# Editing a nanobody against a CopY family regulator

The target is a CopY family transcriptional regulator from a SAR86 cluster bacterium.

Target sequence: MPLSSQLSRRERQIMDIVYELGEASAKDMEAHLPNPPGYSAIRATMNKLETKGFLAHRERDLKYVYYPLIDHQVARESALQRLLKTFFEGSASQAMSTLLDLSKDSVTEKELDELNKLLENAKKEKLKK

Starting nanobody, numbered sequentially like the target: QVQLQESGGGLVQAGGSLRLSCAASGSDFPDLSMGWYRQAPGKQRELVAHSTSKGKIFYADSVKGRFTISRDNAKNTVYLQMNSLKPEDTAVYYCNAIELLFIDTTEKYWGQGTQVTVSS

Here is the predicted structure of the unmutated complex.
Amino acid sequence: MPLSSQLSRRERQIMDIVYELGEASAKDMEAHLPNPPGYSAIRATMNKLETKGFLAHRERDLKYVYYPLIDHQVARESALQRLLKTFFEGSASQAMSTLLDLSKDSVTEKELDELNKLLENAKKEKLKK
Amino acid sequence: QVQLQESGGGLVQAGGSLRLSCAASGSDFPDLSMGWYRQAPGKQRELVAHSTSKGKIFYADSVKGRFTISRDNAKNTVYLQMNSLKPEDTAVYYCNAIELLFIDTTEKYWGQGTQVTVSS
Repeated sequence: MPLSSQLSRRERQIMDIVYELGEASAKDMEAHLPNPPGYSAIRATMNKLETKGFLAHRERDLKYVYYPLIDHQVARESALQRLLKTFFEGSASQAMSTLLDLSKDSVTEKELDELNKLLENAKKEKLKK
Repeated sequence: QVQLQESGGGLVQAGGSLRLSCAASGSDFPDLSMGWYRQAPGKQRELVAHSTSKGKIFYADSVKGRFTISRDNAKNTVYLQMNSLKPEDTAVYYCNAIELLFIDTTEKYWGQGTQVTVSS
């Protein structure tokens, strides 16, 4: 049986920063974490993330540089699929309606025009079938 | 339930080439993040090369420029082309796959390993 491995809260913070930077050393992580727990603890946590299959490392200039083994867009898509399934019964239209309501005061006319273009393109792709 | 089967190992003289294959079954192959690790006697297993599901590729510095990882989604297979082999490359090579089950949950899978021996 394969072992499932889940991120802790601190591990998720570290992964967020690795995705933001593209790749990171423990020193990079120490510089970017809020309230960093210190170098040794950061290294231990990044090694644990490697054991869990979220990171790998290579050696560069006598230090380990860690990079993600799961593409950020894959992680993002997985999160959206879970959100749709859990809270919106798999309905993209219900989720989009909620997002527009939540962003009502911040969404610009330009962004709405861009969304209309995306919807028009999606309808075109459906009609080709 | 991903199952991995390596092949292509063997004995080769220094300077030679080998191509390792890893066939995957039991999941959508294009969704797997896949790589090759190796373990020499008395040493820890180390990453050799990795290809994410979206095609981002990483190599260990010791093999960069000599080894190439590639994928064939039609055959559900990942390859490691190993050129300019050195005795230091002698190891058991393991295929690894990582499946994202949820945004913060992974499963790791390993093959049985294939022996590569590089003679001087």

All structures and binding outcomes here are computed predictions, not measurements.

## Trial 1: T52P

The binder's Thr52, in CDR2, rests against target Leu69 and Asp71 and hydrogen-bonds to the latter. Can proline take its place?

The variant ranks lower, with no reliable placement on the target. Proline has no hydroxyl to offer Asp71, which probably contributes. The starting design remains the template, the best so far.

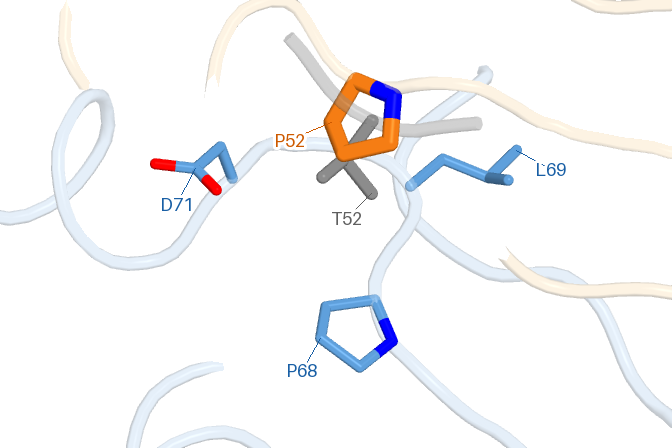
T52P near target Leu69 and Asp71, with the old side chain gray, the new one orange and target residues blue. In every panel, a dashed line is a polar contact in that particular model; some don't hold up in repeat predictions, and the text doesn't count them.

## Trial 2: T105V/E107Y

In CDR3, Thr105 only grazes target Ser4, Ser5, Gln6 and Phe54, while Glu107 lies against Ser4 and hydrogen-bonds to it. What do more hydrophobic side chains do here?

They underperform in silico and are dropped. The binding position is uncertain. Losing glutamate's bond to Ser4 may matter, but neither edit is tested alone.

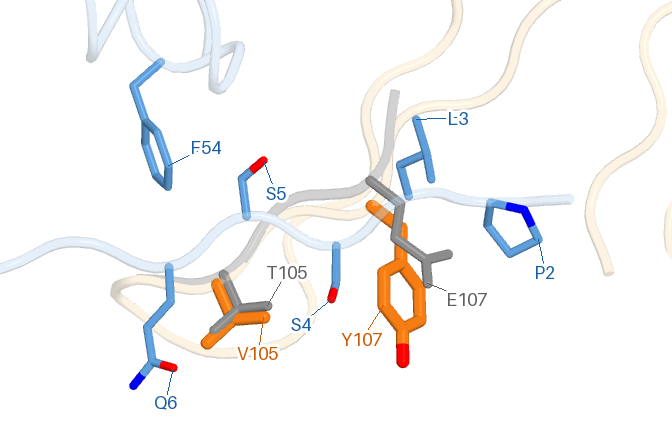
T105V/E107Y near target Ser4, Ser5, Gln6 and Phe54.

## Trial 3: S53D/T105S

The binder's Ser53 hydrogen-bonds to target Asp71 through both backbone and side chain, and Thr105 makes only glancing contact. How does an acid at 53 fare alongside a smaller residue at 105?

The pair comes out behind in the prediction, so the template stays. No dependable complex emerges. Asp53 might repel Asp71, though T105S could also be responsible.

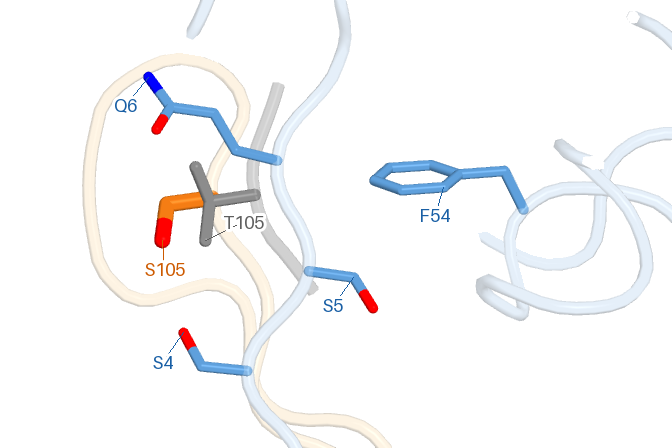
T105S near target Ser4, Ser5, Gln6 and Phe54.

## Trial 4: T52I/F58N

Thr52 bonds to target Asp71, and the binder's Phe58 lies against target Tyr67. What if the first becomes nonpolar and the second polar?

These edits are expected to hurt and are not kept. The model cannot place the variant with confidence. Losing the hydroxyl, the aromatic ring or both could explain the result.

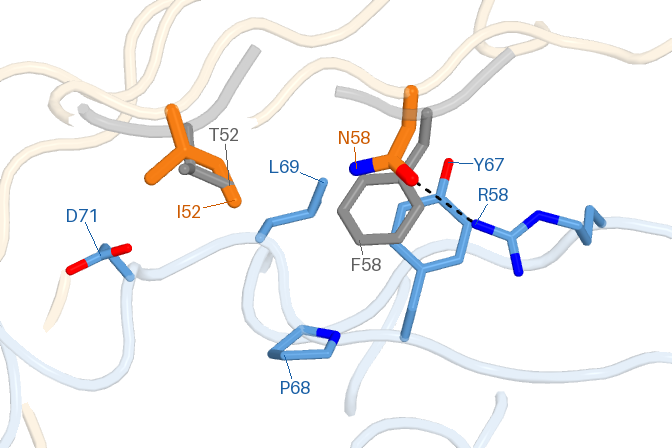
T52I/F58N near target Tyr67, Leu69 and Asp71.

## Trial 5: I103P

Ile103, in CDR3, sits against Ser78 and Ala79 on a target helix, and its backbone hydrogen-bonds to Ser78. How does proline fare in this loop?

It outperforms isoleucine in silico and joins the template. Pro103 gives up that hydrogen bond but still touches Ser78 and Ala79, and now reaches target Arg82. Its ring may hold the loop in a shape that fits the helix.

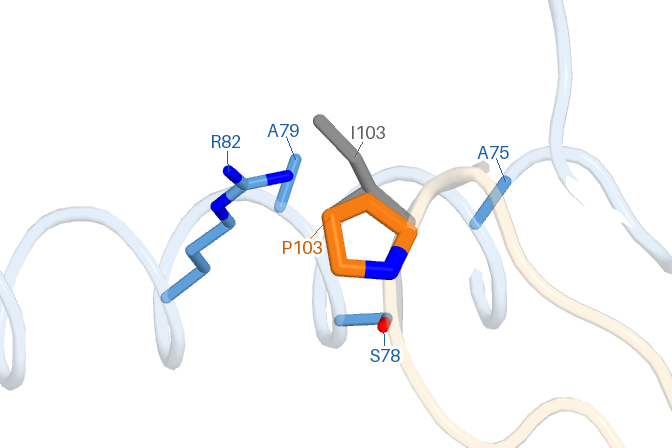
I103P near target Ser78, Ala79 and Arg82.

## Trial 6: T52V

Valine has nearly threonine's shape, with a methyl in place of the hydroxyl. What does that swap do at Thr52, the partner of target Leu69 and Asp71?

The variant ranks far lower and is discarded. Its position on the target is unresolved. Because the shape changes so little, the hydroxyl's bond to Asp71 is probably what matters, and proline and isoleucine lack it too.

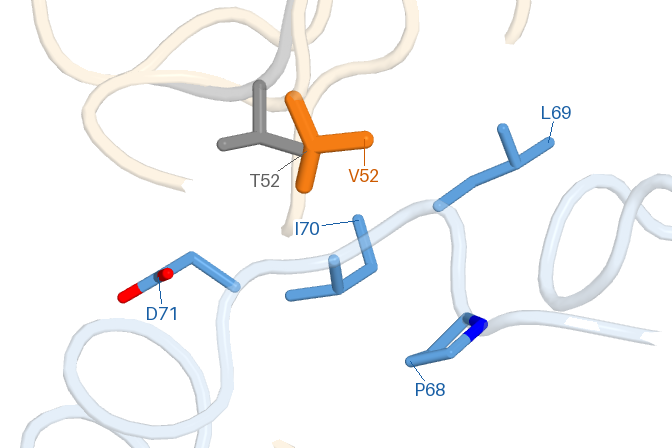
T52V near target Leu69, Ile70 and Asp71.

## Trial 7: Y59R

The binder's Tyr59, in CDR2, just brushes target Arg58. Does a positive charge here matter?

The prediction is about level, and the template keeps tyrosine. Arg59 is equally peripheral, which probably explains the indifference. Elsewhere, the binder's Leu100 loses its packing against target Ser78.

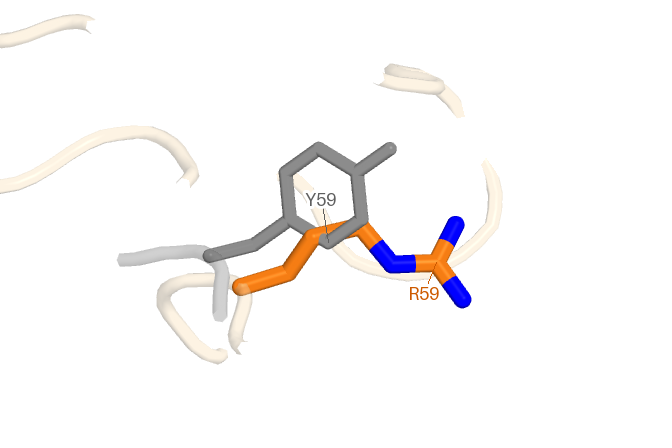
Close-up of Y59R, with no target residue near enough to be drawn.

## Trial 8: S53D/L101G

Ser53 bonds to target Asp71, while Leu101 in CDR3 has only a faint contact with target Ser4. What happens with aspartate at 53 and no side chain at 101?

This pair falls far behind in the prediction and is set aside. No trustworthy arrangement is found. Charge repulsion is again plausible, but glycine could also loosen CDR3, so the cause stays open.

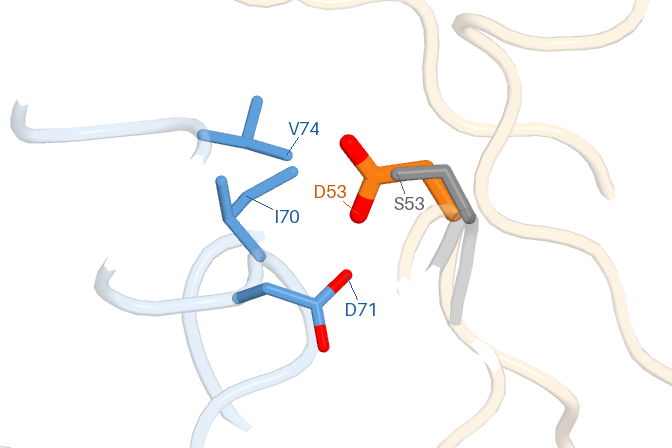
S53D overlaid on the template's pose, near target Ile70, Asp71 and Val74.

## Trial 9: T106L

Thr106, in CDR3, pairs its backbone with that of target Ser5, hydrogen-bonds to the backbone of target Lys52 and lies against Phe54. How does a larger, nonpolar residue compare?

Leucine ranks higher and is carried forward. It keeps the Ser5 pairing and the Phe54 contact but loses the bond to Lys52. The binder's Ile98 and Leu100 gain packing on target Ile70 and Ala75 respectively, while its Thr52 eases off Leu69 and its Lys108 off Gly53. The pocket beside Phe54 seems to favor hydrophobic bulk over a hydroxyl.

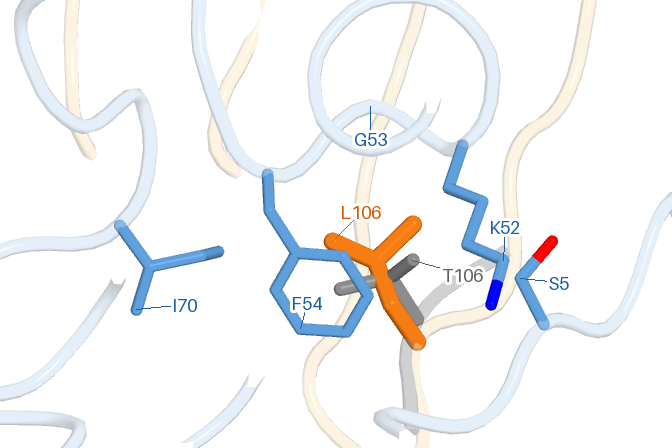
T106L near target Ser5, Lys52, Phe54 and Ile70.

## Trial 10: K54R

The binder's Lys54, in CDR2, lies along target Asp71 and Val74, with its backbone bonded to Asp71. Does arginine behave differently?

It ranks about the same, so lysine stays. Arg54 keeps those contacts and adds a salt bridge to target Glu77. Water may compete for these charges, leaving little net gain.

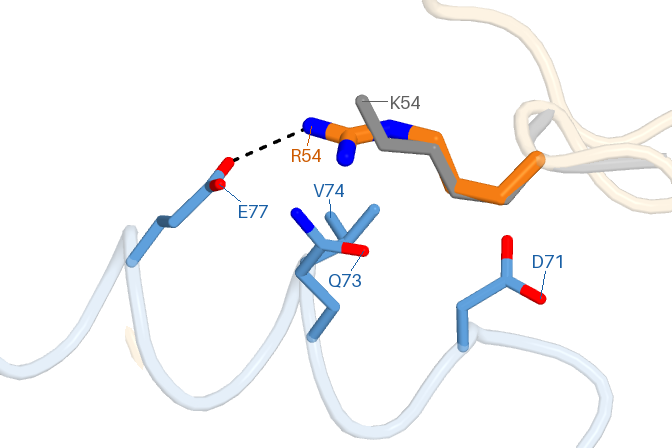
K54R near target Asp71, Val74 and Glu77.

## Trial 11: F58H/K108Q

Phe58 rests on target Tyr67. Lys108, in CDR3, packs against target Leu3, pairs with its backbone and hydrogen-bonds to the backbone of Thr51. What do a polar ring and a neutral amide bring?

Together they come out ahead in the prediction, and both enter the template. His58 stays on Tyr67 and adds a hydrogen bond to target Arg58. Gln108 loses the packing on Leu3 but keeps the hydrogen bonds. The new bond or the removed charge may help, but the edits cannot be credited separately.

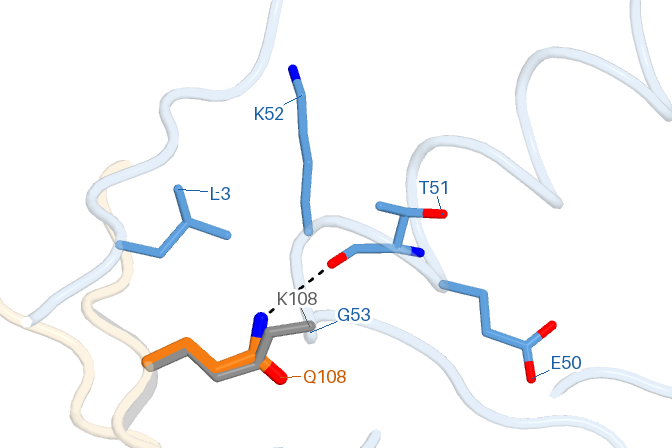
K108Q near target Leu3, Thr51 and Lys52.

## Trial 12: S33D/Y109A

Ser33, in CDR1, hydrogen-bonds to the backbone of target Leu69, and Tyr109 in CDR3 lies on target Pro2. How do an acid and a much shorter side chain fare?

They underperform in silico, leaving the template unchanged. Asp33 and Ala109 scarcely reach those partners. The binder's His50 picks up a bond to Leu69, but its Ser53 and Lys54 lose bonds to Asp71, and Glu107 loses packing on Ser4. Either edit could be behind this apparent loosening.

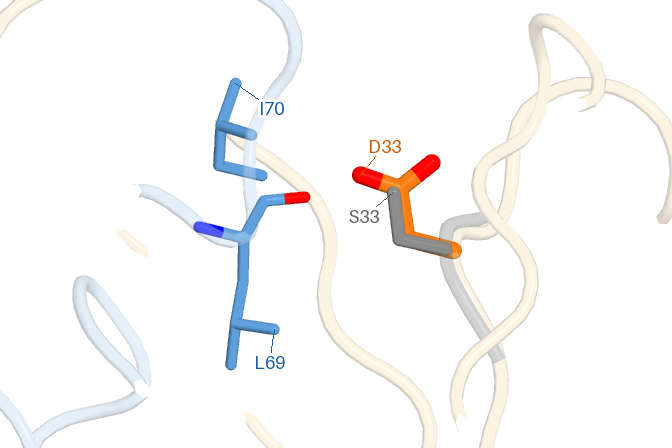
S33D near target Leu69 and Ile70.

## Trial 13: S33T/Y109F

Ser33 and Tyr109 still meet target Leu69 and Pro2. What about close relatives, threonine and phenylalanine?

This pair also ranks lower and is dropped. Thr33 keeps the hydrogen bond and Phe109 the packing. Elsewhere, the binder's Ile98 shifts from target Ile70 to Gly53, Leu100 leaves Ala75, and His50 and Gln108 gain contacts. These mixed changes do not clearly explain the result.

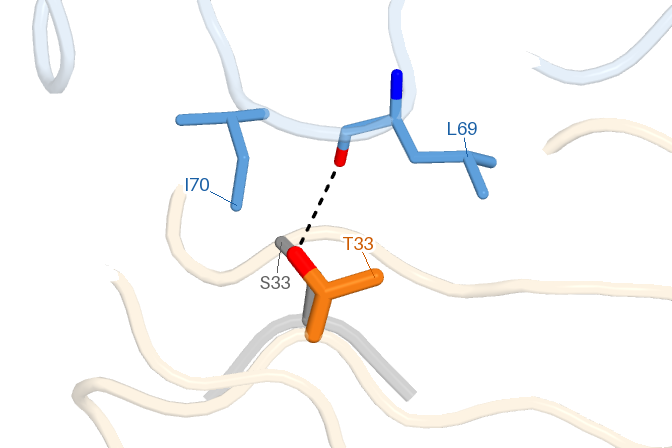
S33T near target Leu69 and Ile70.

## Trial 14: S53I

The side chain of the binder's Ser53 hydrogen-bonds to target Asp71. What does a branched hydrocarbon do in its place?

The predicted outcome hardly moves, and serine is retained. Ile53 bonds to Asp71 through its backbone and packs against target Val74, while other contacts shift in both directions. The new packing may offset the lost hydroxyl, which seems more dispensable here than at position 52.

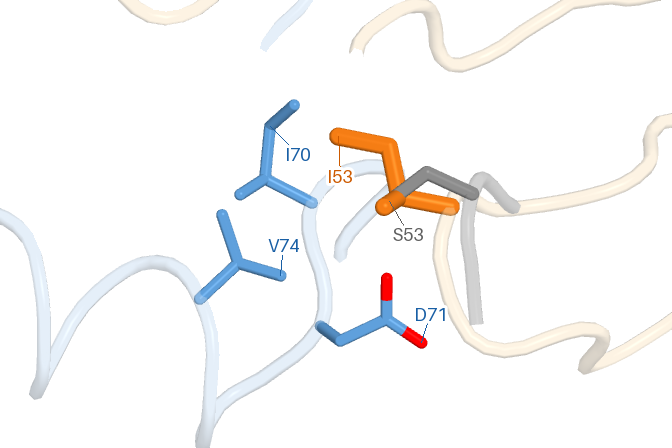
S53I near target Ile70, Asp71 and Val74.

## Trial 15: Q108Y

Gln108 pairs backbones with target Leu3 and hydrogen-bonds to the backbone of Thr51. How does an aromatic ring compare?

Tyrosine is expected to hurt substantially, so glutamine stays. Tyr108 keeps the pairing and packs on Leu3 but loses the bond to Thr51. The binder's His50 gains a bond to target Leu69, and Asp104 a salt bridge to Arg82, yet these do not compensate. The site probably needs a slender, flexible donor, as both lysine and glutamine are.

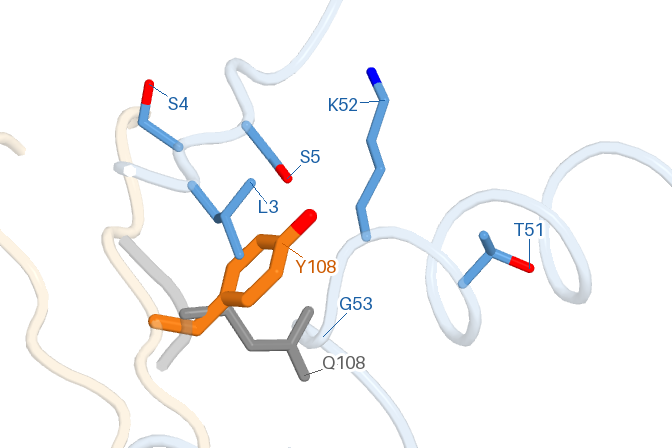
Q108Y near target Leu3, Thr51 and Lys52.

## Trial 16: I98L/F102D

In CDR3, Ile98 rests on target Leu69 and Ile70, while Phe102 only skims Ser78. What follows from moving the branch at 98 and putting an acid at 102?

The pair outperforms the template in silico and is adopted. Leu98 packs on target Gly53 and Leu69, and Asp102 lightly touches Ser78 and Arg82. The binder's Leu100 leaves Ala75. The His50 and Asp104 gains of trial 15 reappear, so they are unlikely to be the whole explanation. Leucine may fit better, or an acid may suit nearby Arg82, but neither edit is isolated.

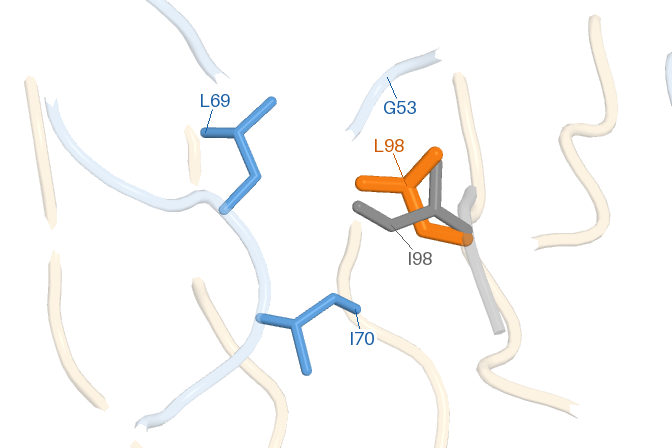
I98L near target Gly53, Leu69 and Ile70.

## Trial 17: K54R

The binder's Lys54 still lies along target Asp71 and Val74. How does arginine compare in the updated template?

The two are again about even in the prediction, and lysine remains. Arg54 forms the same salt bridge to target Glu77, which once more seems to add little.

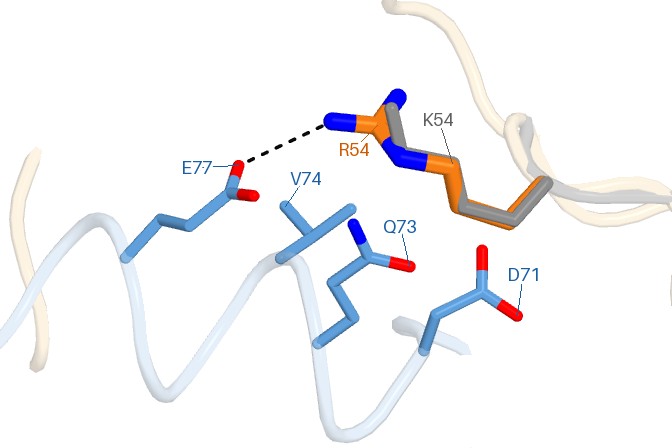
K54R beside target Asp71, Val74 and Glu77.

## The resulting design

The best design comes from trial 16 and carries F58H/I98L/F102D/I103P/T106L/K108Q. It ranks far higher than the starting nanobody, with a confidently predicted interface.

Final sequence: QVQLQESGGGLVQAGGSLRLSCAASGSDFPDLSMGWYRQAPGKQRELVAHSTSKGKIHYADSVKGRFTISRDNAKNTVYLQMNSLKPEDTAVYYCNALELLDPDTLEQYWGQGTQVTVSS

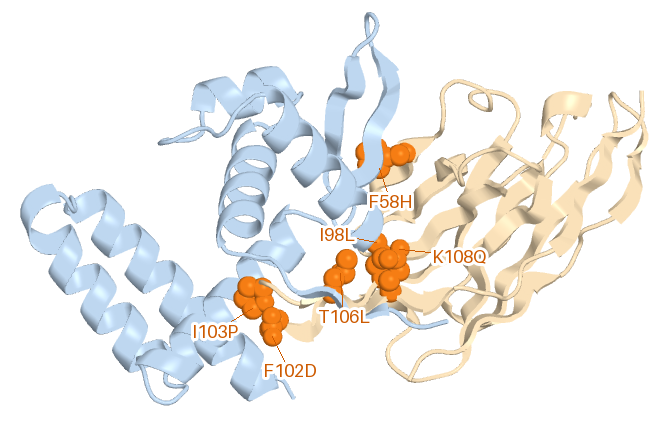
The whole final complex, with the target pale blue, the binder pale orange and side chains that differ from the start as orange spheres.

## What this target wants from a binder

Around target Leu69 and Asp71, the predictions favor small polar residues, above all the binder's Thr52. Ser33 and His50 bond to the Leu69 backbone, and the backbones of Ser53 and Lys54 bond to Asp71. Position 53 also tolerates isoleucine, and 54 takes either lysine or arginine. A ring at 58 lies against target Tyr67.

In CDR3, the modelled interface pairs the backbones of binder residues 104, 106 and 108 with target Leu7, Ser5 and Leu3. Leucines at 98, 100 and 106 cover the largely nonpolar surface of target Gly53, Phe54, Leu69, Ile70 and Val74. Proline is favored at 103, against the helix bearing Ser78 and Arg82, and Asp104 forms salt bridges with target Arg12 and Arg82. Position 108 appears to need a flexible donor for the Thr51 backbone, and Tyr109 covers Pro2.

The predictions argue against removing the hydroxyl at binder position 52 or placing tyrosine at 108. Acids at 33 and 53 are also suspect, though they appear only in paired edits. An added contact, such as the salt bridge to Glu77, does not by itself mean better predicted binding.